# Supplementary Note: Sequential Mutations in a Nanobody Against a T9SS Type A Sorting Domain

Target, T9SS type A sorting domain-containing protein from Verrucomicrobiota: MKHSLLKTLAILILAGSSIGTAAAEGPLPFEVKVGDQAATHKAGEPFAQIEKPVAADAGISIGNKAEMTIINVHKTAADGVTPDQSAQTAIIILQGTNAGKLDQTMDKQKLSPGKYLLSISSGENTATIKFEVK

Starting design, a nanobody of 121 residues: EVQLVESGGGLVQPGGSLRLSCAASGSISGNNIMAWYRQAPGKGRELVAGILNGKYILYADSVKGRFTISRDNAKNTLYLQMNSLRPEDTAVYYCAFINYGGNGYGREKYWGQGTLVTVSS

Backbone model:
């Protein structure tokens, strides 16, 4: 086991994942569905999105096989991309499953109507999705 | 930007204990995840334990009851106390930081260099 090899890989990964590319996303690394809608990425948009508003208890499913998926749900300003710093962040954990519901938050928090970002960490992959709760 | 430096790995006998440390520097605020991952030879990187938004603690089922994650906010240091170690805990352990408040909106994921833990008689 070589620490120097792992350092090189870690440095490259950190540099590639942390700088300059955070505002815009390429193709989703896995499928994301919310309320039976698949997230799609329109050209020029920073994030993939769910087109129509969903219910606060809508289903969510992830097309990635990982033992653990961490989903952070953050309310945004009206632009749908700027986090509202005064709002609490809800967290959904998918352990041993790739499907759940938006109301299955750690705090039992119910999402209020508004625009949100769904930030997903699953295995080594990440995805960010815009959506709206009606 | 966040920089992470792990320490505390080593060779230990089964049933023994180790304490891993991860010193974090840079822009650390608000909504984030600090976590320990591990990667055994020939396997993918798996989450071991995490502290989410400074409040919620999560453990993989395989370490629950044996490992304790903690964070010292004054020192920006994440710890993993590993007790009752088993040969299957042998892996490179990585500290990870995910920042939800930055330009990446949860895509700013930082890794440390890793520290090797070997559990063997």
């Amino acid at each position: 086991m070589k620490h120097s090899l792992l350092k090189t890989l870690a440095i490259l990964i950190l540099a590639g994942s942390s700088i300059g590319t955070a505002a815009a996303e390429g193709p989703l690394p896995f499928e994301v569905k919310v309320g039976d809608q698949a997230a799609t990425h329109k050209a020029g948009e920073p994030f993939a999105q769910i087109e129509k508003p969903v219910a606060a208890d809508a289903g969510i499913s992830i097309g990635n096989k990982a033992e653990m998926t961490i989903i952070n749900v953050h309310k945004t300003a009206a632009d749908g991309v700027t986090p509202d710093q005064s709002a609490q962040t809800a967290i959904i954990i998918l352990q041993g499953t790739n499907a759940g519901k938006l109301d299955q938050t750690m705090d039992k928090q119910k999402l209020s109507p508004g625009k949100y970002l769904l930030s997903i960490s699953s295995g080594e992959n990440t995805a960010t999705i815009k959506f709206e709760v009606k | 930007e966040v920089q992470l430096v792990e320490s505390g790995g080593g060779l230990v006998q089964p049933g023994g204990s180790l304490r891993l440390s991860c010193a974090a520097s840079g822009s650390i605020s608000g909504n984030n995840i600090m976590a320990w991952y591990r990667q055994a030879p020939g396997k993918g990187r798996e989450l071991v334990a995490g502290i989410l938004n400074g409040k919620y603690i999560l453990y993989a089922d395989s370490v629950k009851g044996r490992f304790t994650i903690s964070r010292d906010n004054a020192k920006n240091t994440l710890y993993l106390q590993m007790n009752s170690l088993r040969p299957e805990d042998t892996a490179v352990y990585y500290c990870a930081f995910i920042n939800y408040g930055g330009n990446g909106y949860g895509r700013e994921k930082y890794w440390g260099q890793g520290t090797l833990v070997t559990v063997s008689s």

The site on the target is built mostly from neighbouring strands. Its centre is greasy, with the target's Met68, Ile70, Ile91 and Ile93, and polar residues such as Asn72, Ser119, Ser121 and Thr126 lie around it. Loops add Thr89, Met106 and Glu124. The nanobody covers this surface with its three variable loops, CDR1 to CDR3, and part of its framework.

In the starting model, the binder's Ile33, Leu47, Leu52, Asn53, Tyr56 and Leu58 cover the greasy centre. CDR3 reaches further, placing Tyr100 on the target's Asn72 and Ser119, Tyr105 in a pocket around Phe47 and Pro83, and Arg107 beside Glu25. Every structure and every effect on binding described here is computed by a structure prediction model, and none is measured. Each design is compared with the best design so far.

## 1. Tyrosine 56 to asparagine, lysine 109 to glutamine

The first design carries two mutations. Tyr56, in CDR2, lies against the target's Ile91, Met106 and Asp107 and hydrogen-bonds to Asp107. Lys109, late in CDR3, makes only light contact with the target's Ser121, Gly123, Glu124 and Thr126. The double mutant ranks far worse, and the starting design is kept. Neither new side chain is placed with confidence. Asparagine is smaller than tyrosine and has no aromatic ring, which probably costs contact at position 56, but the pair alone cannot divide the blame.

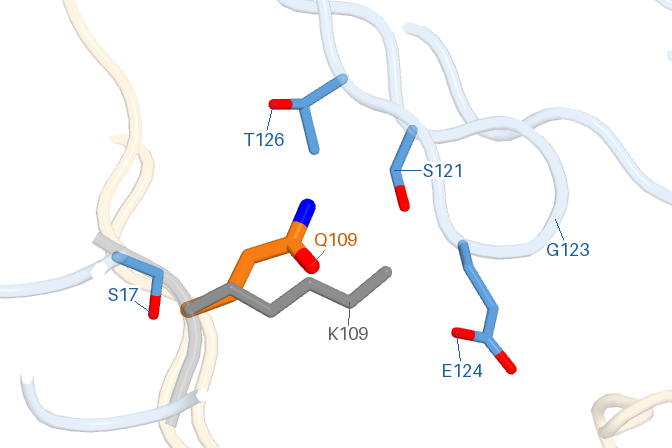
Lysine 109 to glutamine, with the variant laid onto the earlier design's pose: old side chain gray, new one orange, and the target's residues, including Ser121, Glu124 and Thr126, blue. In every panel, a dashed line is a polar contact in that particular model; a bond that most other predictions lack is treated as absent in the text.

## 2. Tyrosine 100 to phenylalanine, tyrosine 105 to phenylalanine

Both mutations are in CDR3 and remove only a hydroxyl group. Tyr100 rests on the target's Asn72 and Ser119. Tyr105 sits among the target's Phe47, Val81, Pro83 and Leu117, and its backbone hydrogen-bonds to Thr128. This design performs about the same in silico as the starting design, which stays in place. Phe100 keeps both of its neighbours, whereas Phe105 retains only a light touch on Phe47 as the pose shifts. As a pair, the two hydroxyls appear dispensable.

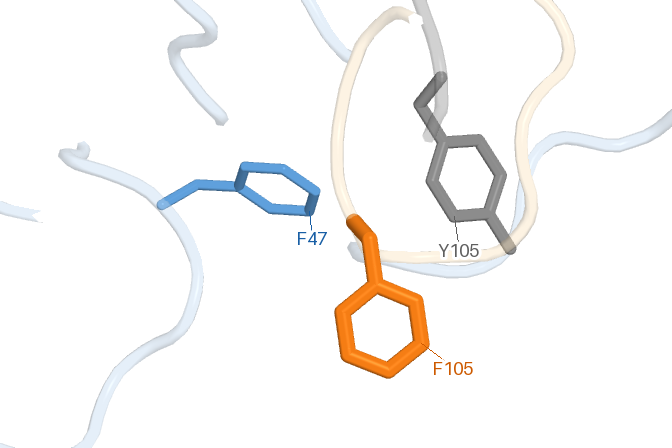
Tyrosine 105 to phenylalanine near the target's Phe47, with the old binder laid onto the new pose.

## 3. Tyrosine 56 to lysine, leucine 58 to lysine

Two CDR2 residues become lysine. Tyr56 has the contacts described above, with the target's Ile91, Met106 and Asp107, while Leu58 covers the target's Met68 and Ile93. The design is predicted to bind far worse and is not carried forward. The model gives no reliable placement for either lysine. A likely reason is that charged side chains are poorly suited to a patch made largely of methionine and isoleucine, although the two changes are not separated.

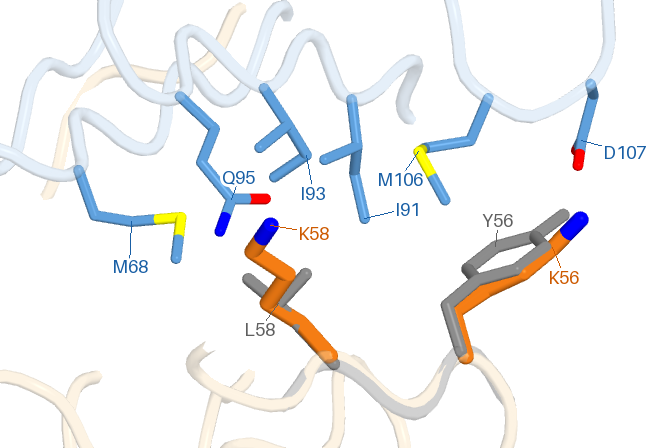
Leucine 58 to lysine and tyrosine 56 to lysine around the target's Met68, Ile91, Ile93 and Asp107, with the variant laid onto the earlier design's pose.

## 4. Tyrosine 56 to serine

Here position 56 changes alone, so the same tyrosine contacts with the target's Ile91, Met106 and Asp107 are at stake. The design greatly underperforms the starting design in silico, which remains the best design so far. Ser56 has no dependable position in the model. Serine is small and lacks the ring, so it probably cannot replace the surface that tyrosine covers. This single mutation shows that losing Tyr56 is enough for a large predicted drop.

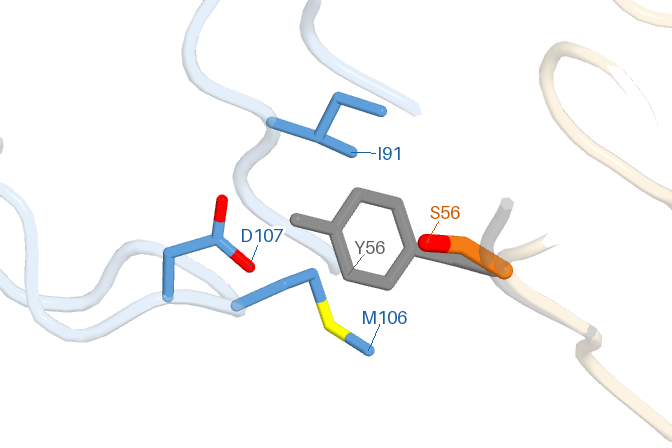
Tyrosine 56 to serine beside the target's Ile91, Met106 and Asp107, with the variant laid onto the earlier design's pose.

## 5. Asparagine 31 to isoleucine, asparagine 103 to serine

Asn31, in CDR1, hydrogen-bonds to the target's Thr89. Asn103, in CDR3, only brushes the target's Ala23. With both replaced, the design ranks about level with the starting design, and neither mutation is kept. Ile31 and Ser103 make no lasting contact with the target. The pose shifts, and the binder's Asn53 gains a hydrogen bond to the backbone of Thr89, which may offset the one lost from Asn31.

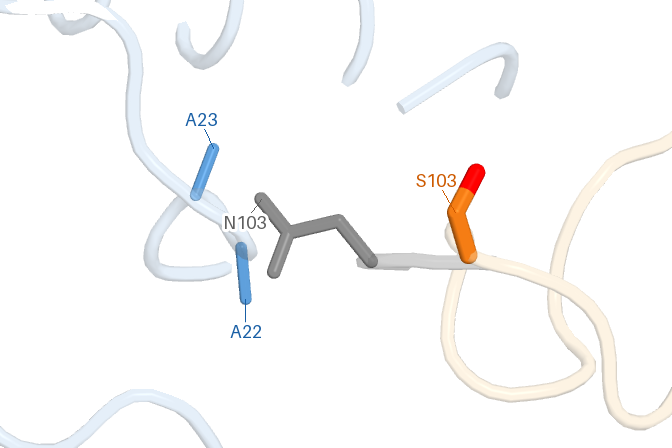
Asparagine 103 to serine near the target's Ala22 and Ala23.

## 6. Isoleucine 33 to methionine, asparagine 53 to tryptophan

Ile33, in CDR1, sits on the target's Ile70, and Asn53, in CDR2, sits on the target's Ile91. The double mutant outperforms the starting design in silico and becomes the best design so far, so both mutations are carried forward. Met33 stays on Ile70. Trp53 keeps Ile91, adds Thr89 and hydrogen-bonds to the target's Asn72, while Leu58 gives up Met68 as the pose shifts. The broad aromatic side chain of tryptophan plausibly helps by covering more surface, but the pair does not show how much each change contributes.

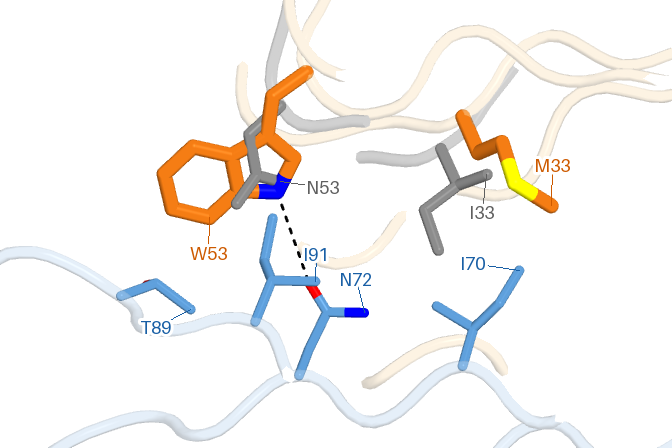
Asparagine 53 to tryptophan and isoleucine 33 to methionine over the target's Ile70, Asn72, Thr89 and Ile91.

## 7. Lysine 109 to arginine

Lys109 touches the target's Glu124 and Thr126 only lightly in the current best design. Arginine keeps the positive charge on a larger head group. This design ranks better, and Arg109 is carried forward. It hydrogen-bonds to the target's Ser121 and rests on Thr126. Elsewhere, Leu58 regains Met68 and Arg107 reaches Ala22. Arginine's greater capacity for hydrogen bonding is a likely reason for the gain.

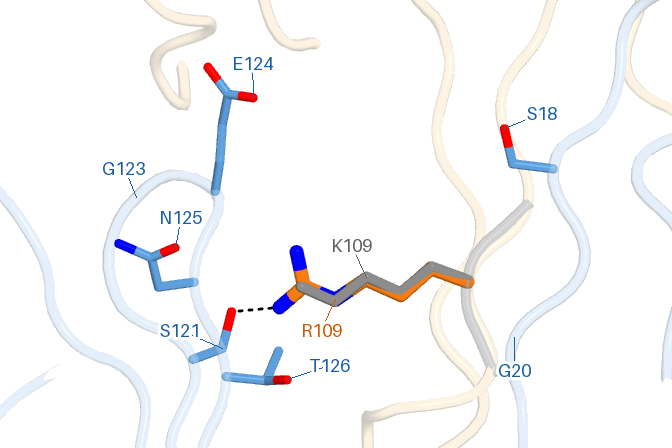
Lysine 109 to arginine near the target's Ser121, Glu124 and Thr126, with the old binder laid onto the new pose.

## 8. Arginine 107 to lysine

Arg107, in CDR3, is busy in the current best design: it forms a salt bridge with the target's Glu25, hydrogen-bonds to the backbone of Ala22 and Ala23, and lies against Phe47. Its replacement by lysine is predicted to bind worse, so arginine stays. Lys107 leaves those partners and lightly meets the target's Thr126 and Thr128, and Arg109 loses its contact with Thr126. Since both residues are positively charged, charge alone does not seem to be enough; lysine's smaller head group may matter.

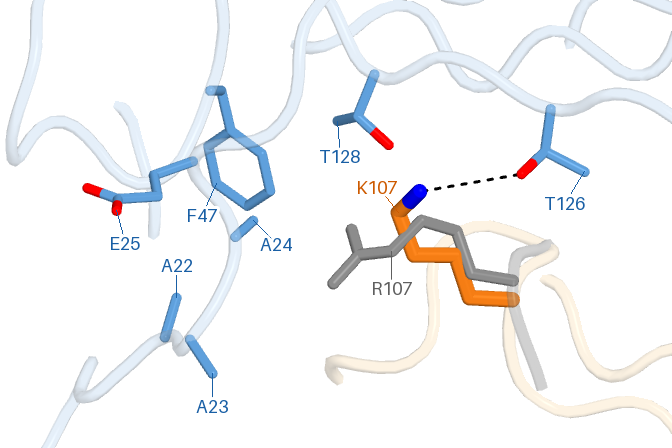
Arginine 107 to lysine among the target's Ala22, Ala23, Glu25, Phe47 and Thr126.

## 9. Tryptophan 53 to asparagine

This mutation restores the starting residue at position 53 while leaving Met33 and Arg109 in place. Trp53 hydrogen-bonds to the target's Asn72 and covers Thr89, Ala90 and Ile91. The reverted design underperforms in silico, and tryptophan is retained. Asn53 only grazes Ile91. Asn31 picks up Asn72 and Thr89, but Tyr56 loses Ile91, and Leu58 loses both Met68 and Ile93. The smaller, polar side chain probably covers too little of the greasy surface. Here the value of Trp53 is isolated.

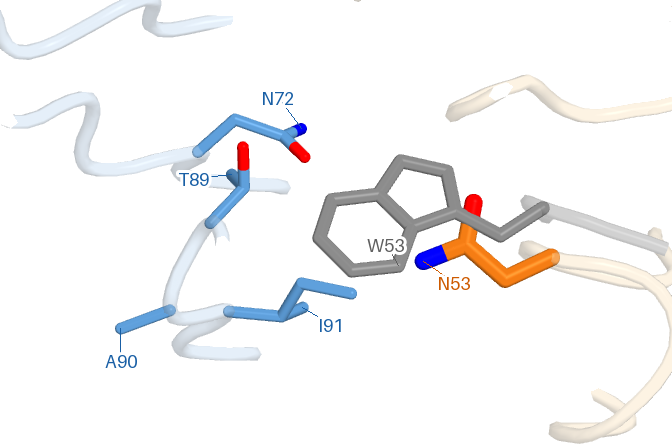
Tryptophan 53 to asparagine over the target's Asn72, Thr89, Ala90 and Ile91.

## 10. Arginine 109 to tyrosine

Arg109 hydrogen-bonds to the target's Ser121 and rests on Thr126. Tyrosine offers an aromatic ring but no positive charge. The design ranks worse than the best design so far, which is unchanged. Tyr109 comes only loosely near Ser121 and Thr126. The pose shifts, costing Arg45 its contact with the target's Glu124 and Tyr105 its contacts with Val81 and Pro83. Loss of arginine's hydrogen bond is a plausible cause.

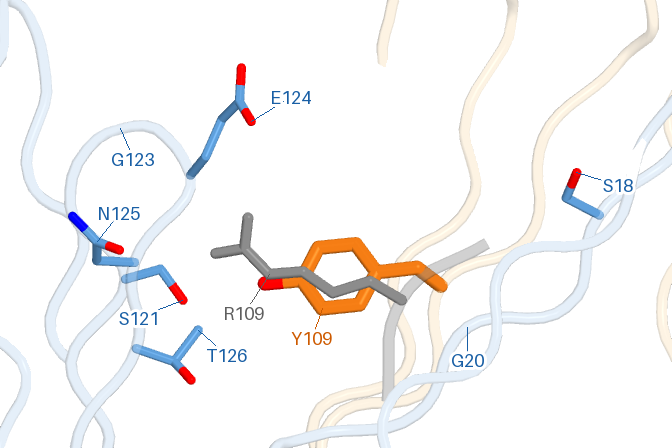
Arginine 109 to tyrosine near the target's Ser121, Glu124 and Thr126.

## 11. Glycine 102 to tyrosine

Gly102, in CDR3, has no side chain and lies lightly against the target's Pro83. The tyrosine mutant is predicted to bind worse, and glycine is kept. Tyr102 does find the target's Gln85, and Asn103 and Arg107 gain contacts with Pro83 and Thr126. However, Arg45 lets go of Glu124 and Trp53 loses its hydrogen bond to Asn72. A large side chain at this point may displace the binder from better contacts elsewhere.

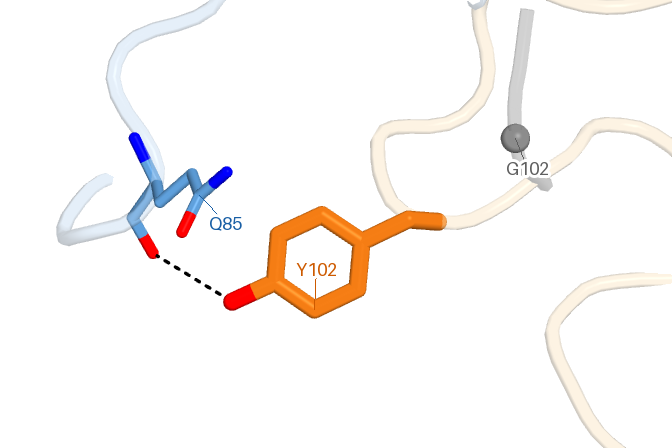
Glycine 102 to tyrosine near the target's Gln85, with the old binder laid onto the new pose.

## 12. Tyrosine 105 to arginine, arginine 107 to methionine

Two CDR3 residues with many contacts change together. Tyr105 touches the target's Phe47, His74, Pro83 and Leu117 and hydrogen-bonds to the backbone of Val81. Arg107 holds Glu25, Ala22, Ala23 and Phe47. The double mutant outperforms the best design so far in silico and replaces it, with both mutations carried forward. Arg105 has no stable partner on the target, while Met107 settles on Ser119, Ile120 and Thr126. The pose shifts: Leu52 and Tyr100 both reach Ile70, and Tyr100's backbone hydrogen-bonds to His74. Nonpolar methionine probably suits Ile120, but the separate effects remain unknown.

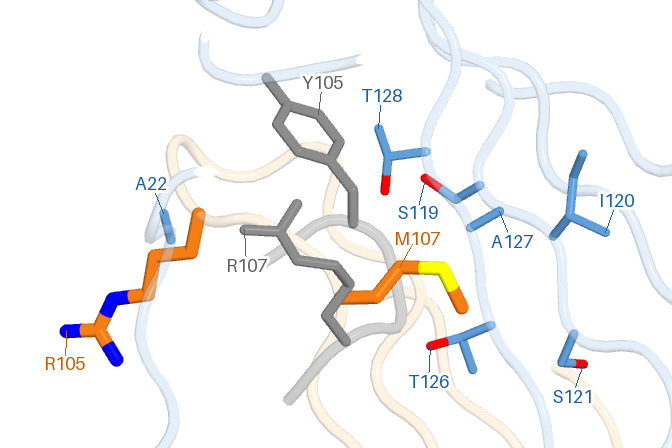
Arginine 107 to methionine and tyrosine 105 to arginine near the target's Ser119, Ile120 and Thr126.

## 13. Leucine 52 to phenylalanine, glycine 102 to tyrosine

Leu52, in CDR2, covers the target's Ile70 and Ile91. Gly102 lies lightly beside His74 and Pro83. With both changed, the design ranks far worse and is set aside. Phe52 keeps both isoleucines and even adds Ile93, while Tyr102 finds no lasting partner. Trp53 loses its hydrogen bond to Asn72, and Tyr100 loses Ile70. The contacts at position 52 do not explain so large a drop, and the two mutations are not separated.

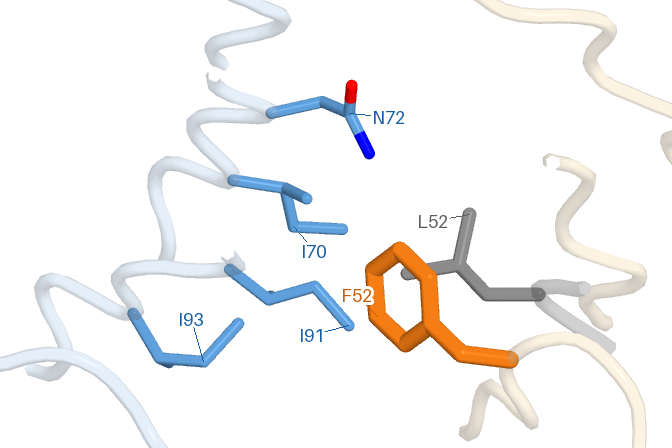
Leucine 52 to phenylalanine over the target's Ile70, Ile91 and Ile93.

## 14. Lysine 55 to arginine, glutamate 108 to aspartate

Neither Lys55, in CDR2, nor Glu108, in CDR3, has a steady contact with the target, and both mutations preserve charge. The design underperforms in silico, leaving the best design so far unchanged. Arg55 gains a salt bridge with the target's Asp107, yet Tyr100 loses Ile70 and its backbone hydrogen bonds to His74 and Ser119. The new salt bridge evidently does not make up for whatever else changes.

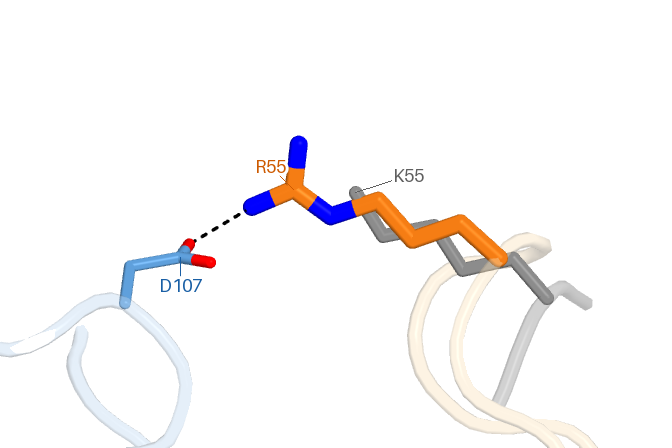
Lysine 55 to arginine beside the target's Asp107.

## 15. Leucine 58 to arginine, glycine 102 to tyrosine

Leu58 sits on the target's Met68, Ile70 and Ile93, and Gly102 again lies near His74 and Pro83. The double mutant is predicted to bind far worse and is not kept. Arg58 holds on to Met68 and Ile93 but not Ile70. Tyr102 fills in against Phe47, Val81, Pro83 and Leu117, while Trp53 loses Asn72 and Thr89. Placing a charge on a greasy patch is a likely part of the problem, though the tyrosine may contribute too.

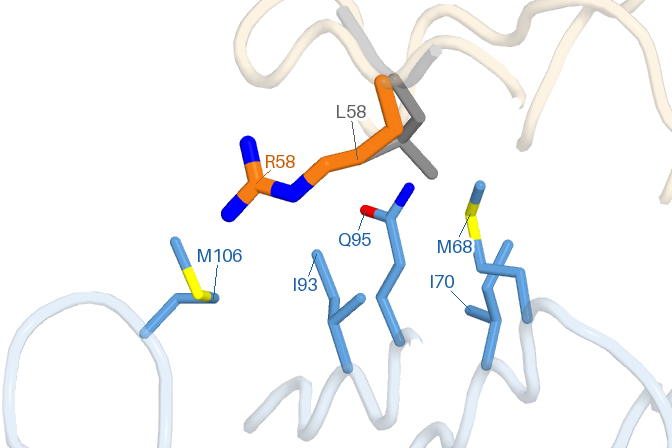
Leucine 58 to arginine around the target's Met68, Ile70 and Ile93.

## 16. Glutamate 108 to aspartate

Glu108 changes alone here, to a side chain with the same charge but slightly shorter. It has no steady contact with the target. Even so, the design ranks worse, and glutamate stays. Asp108 also touches nothing consistently. The visible losses are at Tyr100, which gives up Ile70 and its backbone hydrogen bonds to His74 and Ser119. Any effect is therefore probably indirect, and the contacts do not show how it arises.

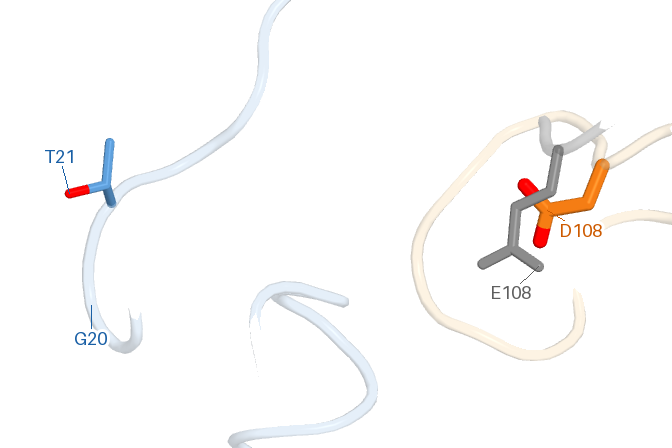
Glutamate 108 to aspartate near the target's Gly20 and Thr21.

## Overall best design

The best design overall is the one from section 12. It differs from the start by Met33, Trp53, Arg105, Met107 and Arg109, and it ranks far better than the starting design, with a confidently predicted interface.

Best design: EVQLVESGGGLVQPGGSLRLSCAASGSISGNNMMAWYRQAPGKGRELVAGILWGKYILYADSVKGRFTISRDNAKNTLYLQMNSLRPEDTAVYYCAFINYGGNGRGMERYWGQGTLVTVSS

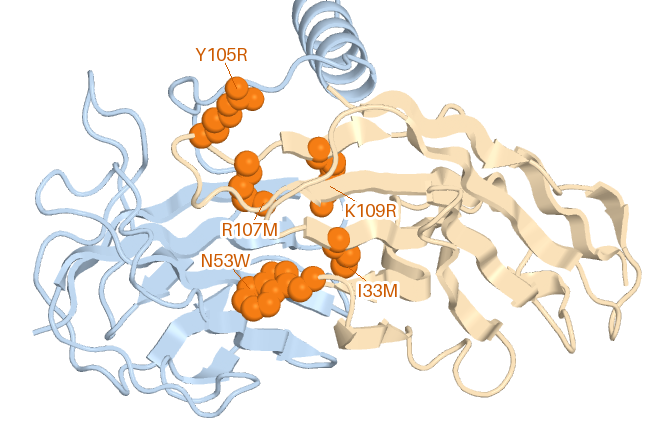
The whole final complex, with the target pale blue, the binder pale orange, and the side chains that differ from the start shown as orange spheres.

## What this target wants from a binder

The predictions favor a greasy, partly aromatic surface over the target's Met68, Ile70, Ile91 and Ile93. Position 53 wants tryptophan, the clearest lesson here, since reverting it alone ranks worse. Position 56 wants tyrosine: serine alone is far worse, and asparagine and lysine fail in combinations. Leucine is favored at 58, where lysine and arginine both accompany large drops, though never alone. Leucine at 52 and methionine at 33 fit the same surface, but neither is tested separately.

At the polar edge, position 109 favors arginine over both lysine and tyrosine, and in the final model it hydrogen-bonds to the backbone of the target's Gly123 and Glu124. At 107, arginine beats lysine, yet methionine does better still when paired with Arg105, so a nonpolar side chain facing Ile120 looks promising rather than proven. Tyr100 links the centre to the edge, touching Ile70, Asn72, Ser119 and Ser121.

The predictions advise against charge on the greasy centre, small polar residues at 53 or 56, and tyrosine at 102, which ranks worse alone and appears in two much weaker pairs. They also favor leaving Glu108 alone, a reminder that a residue without target contacts can still matter.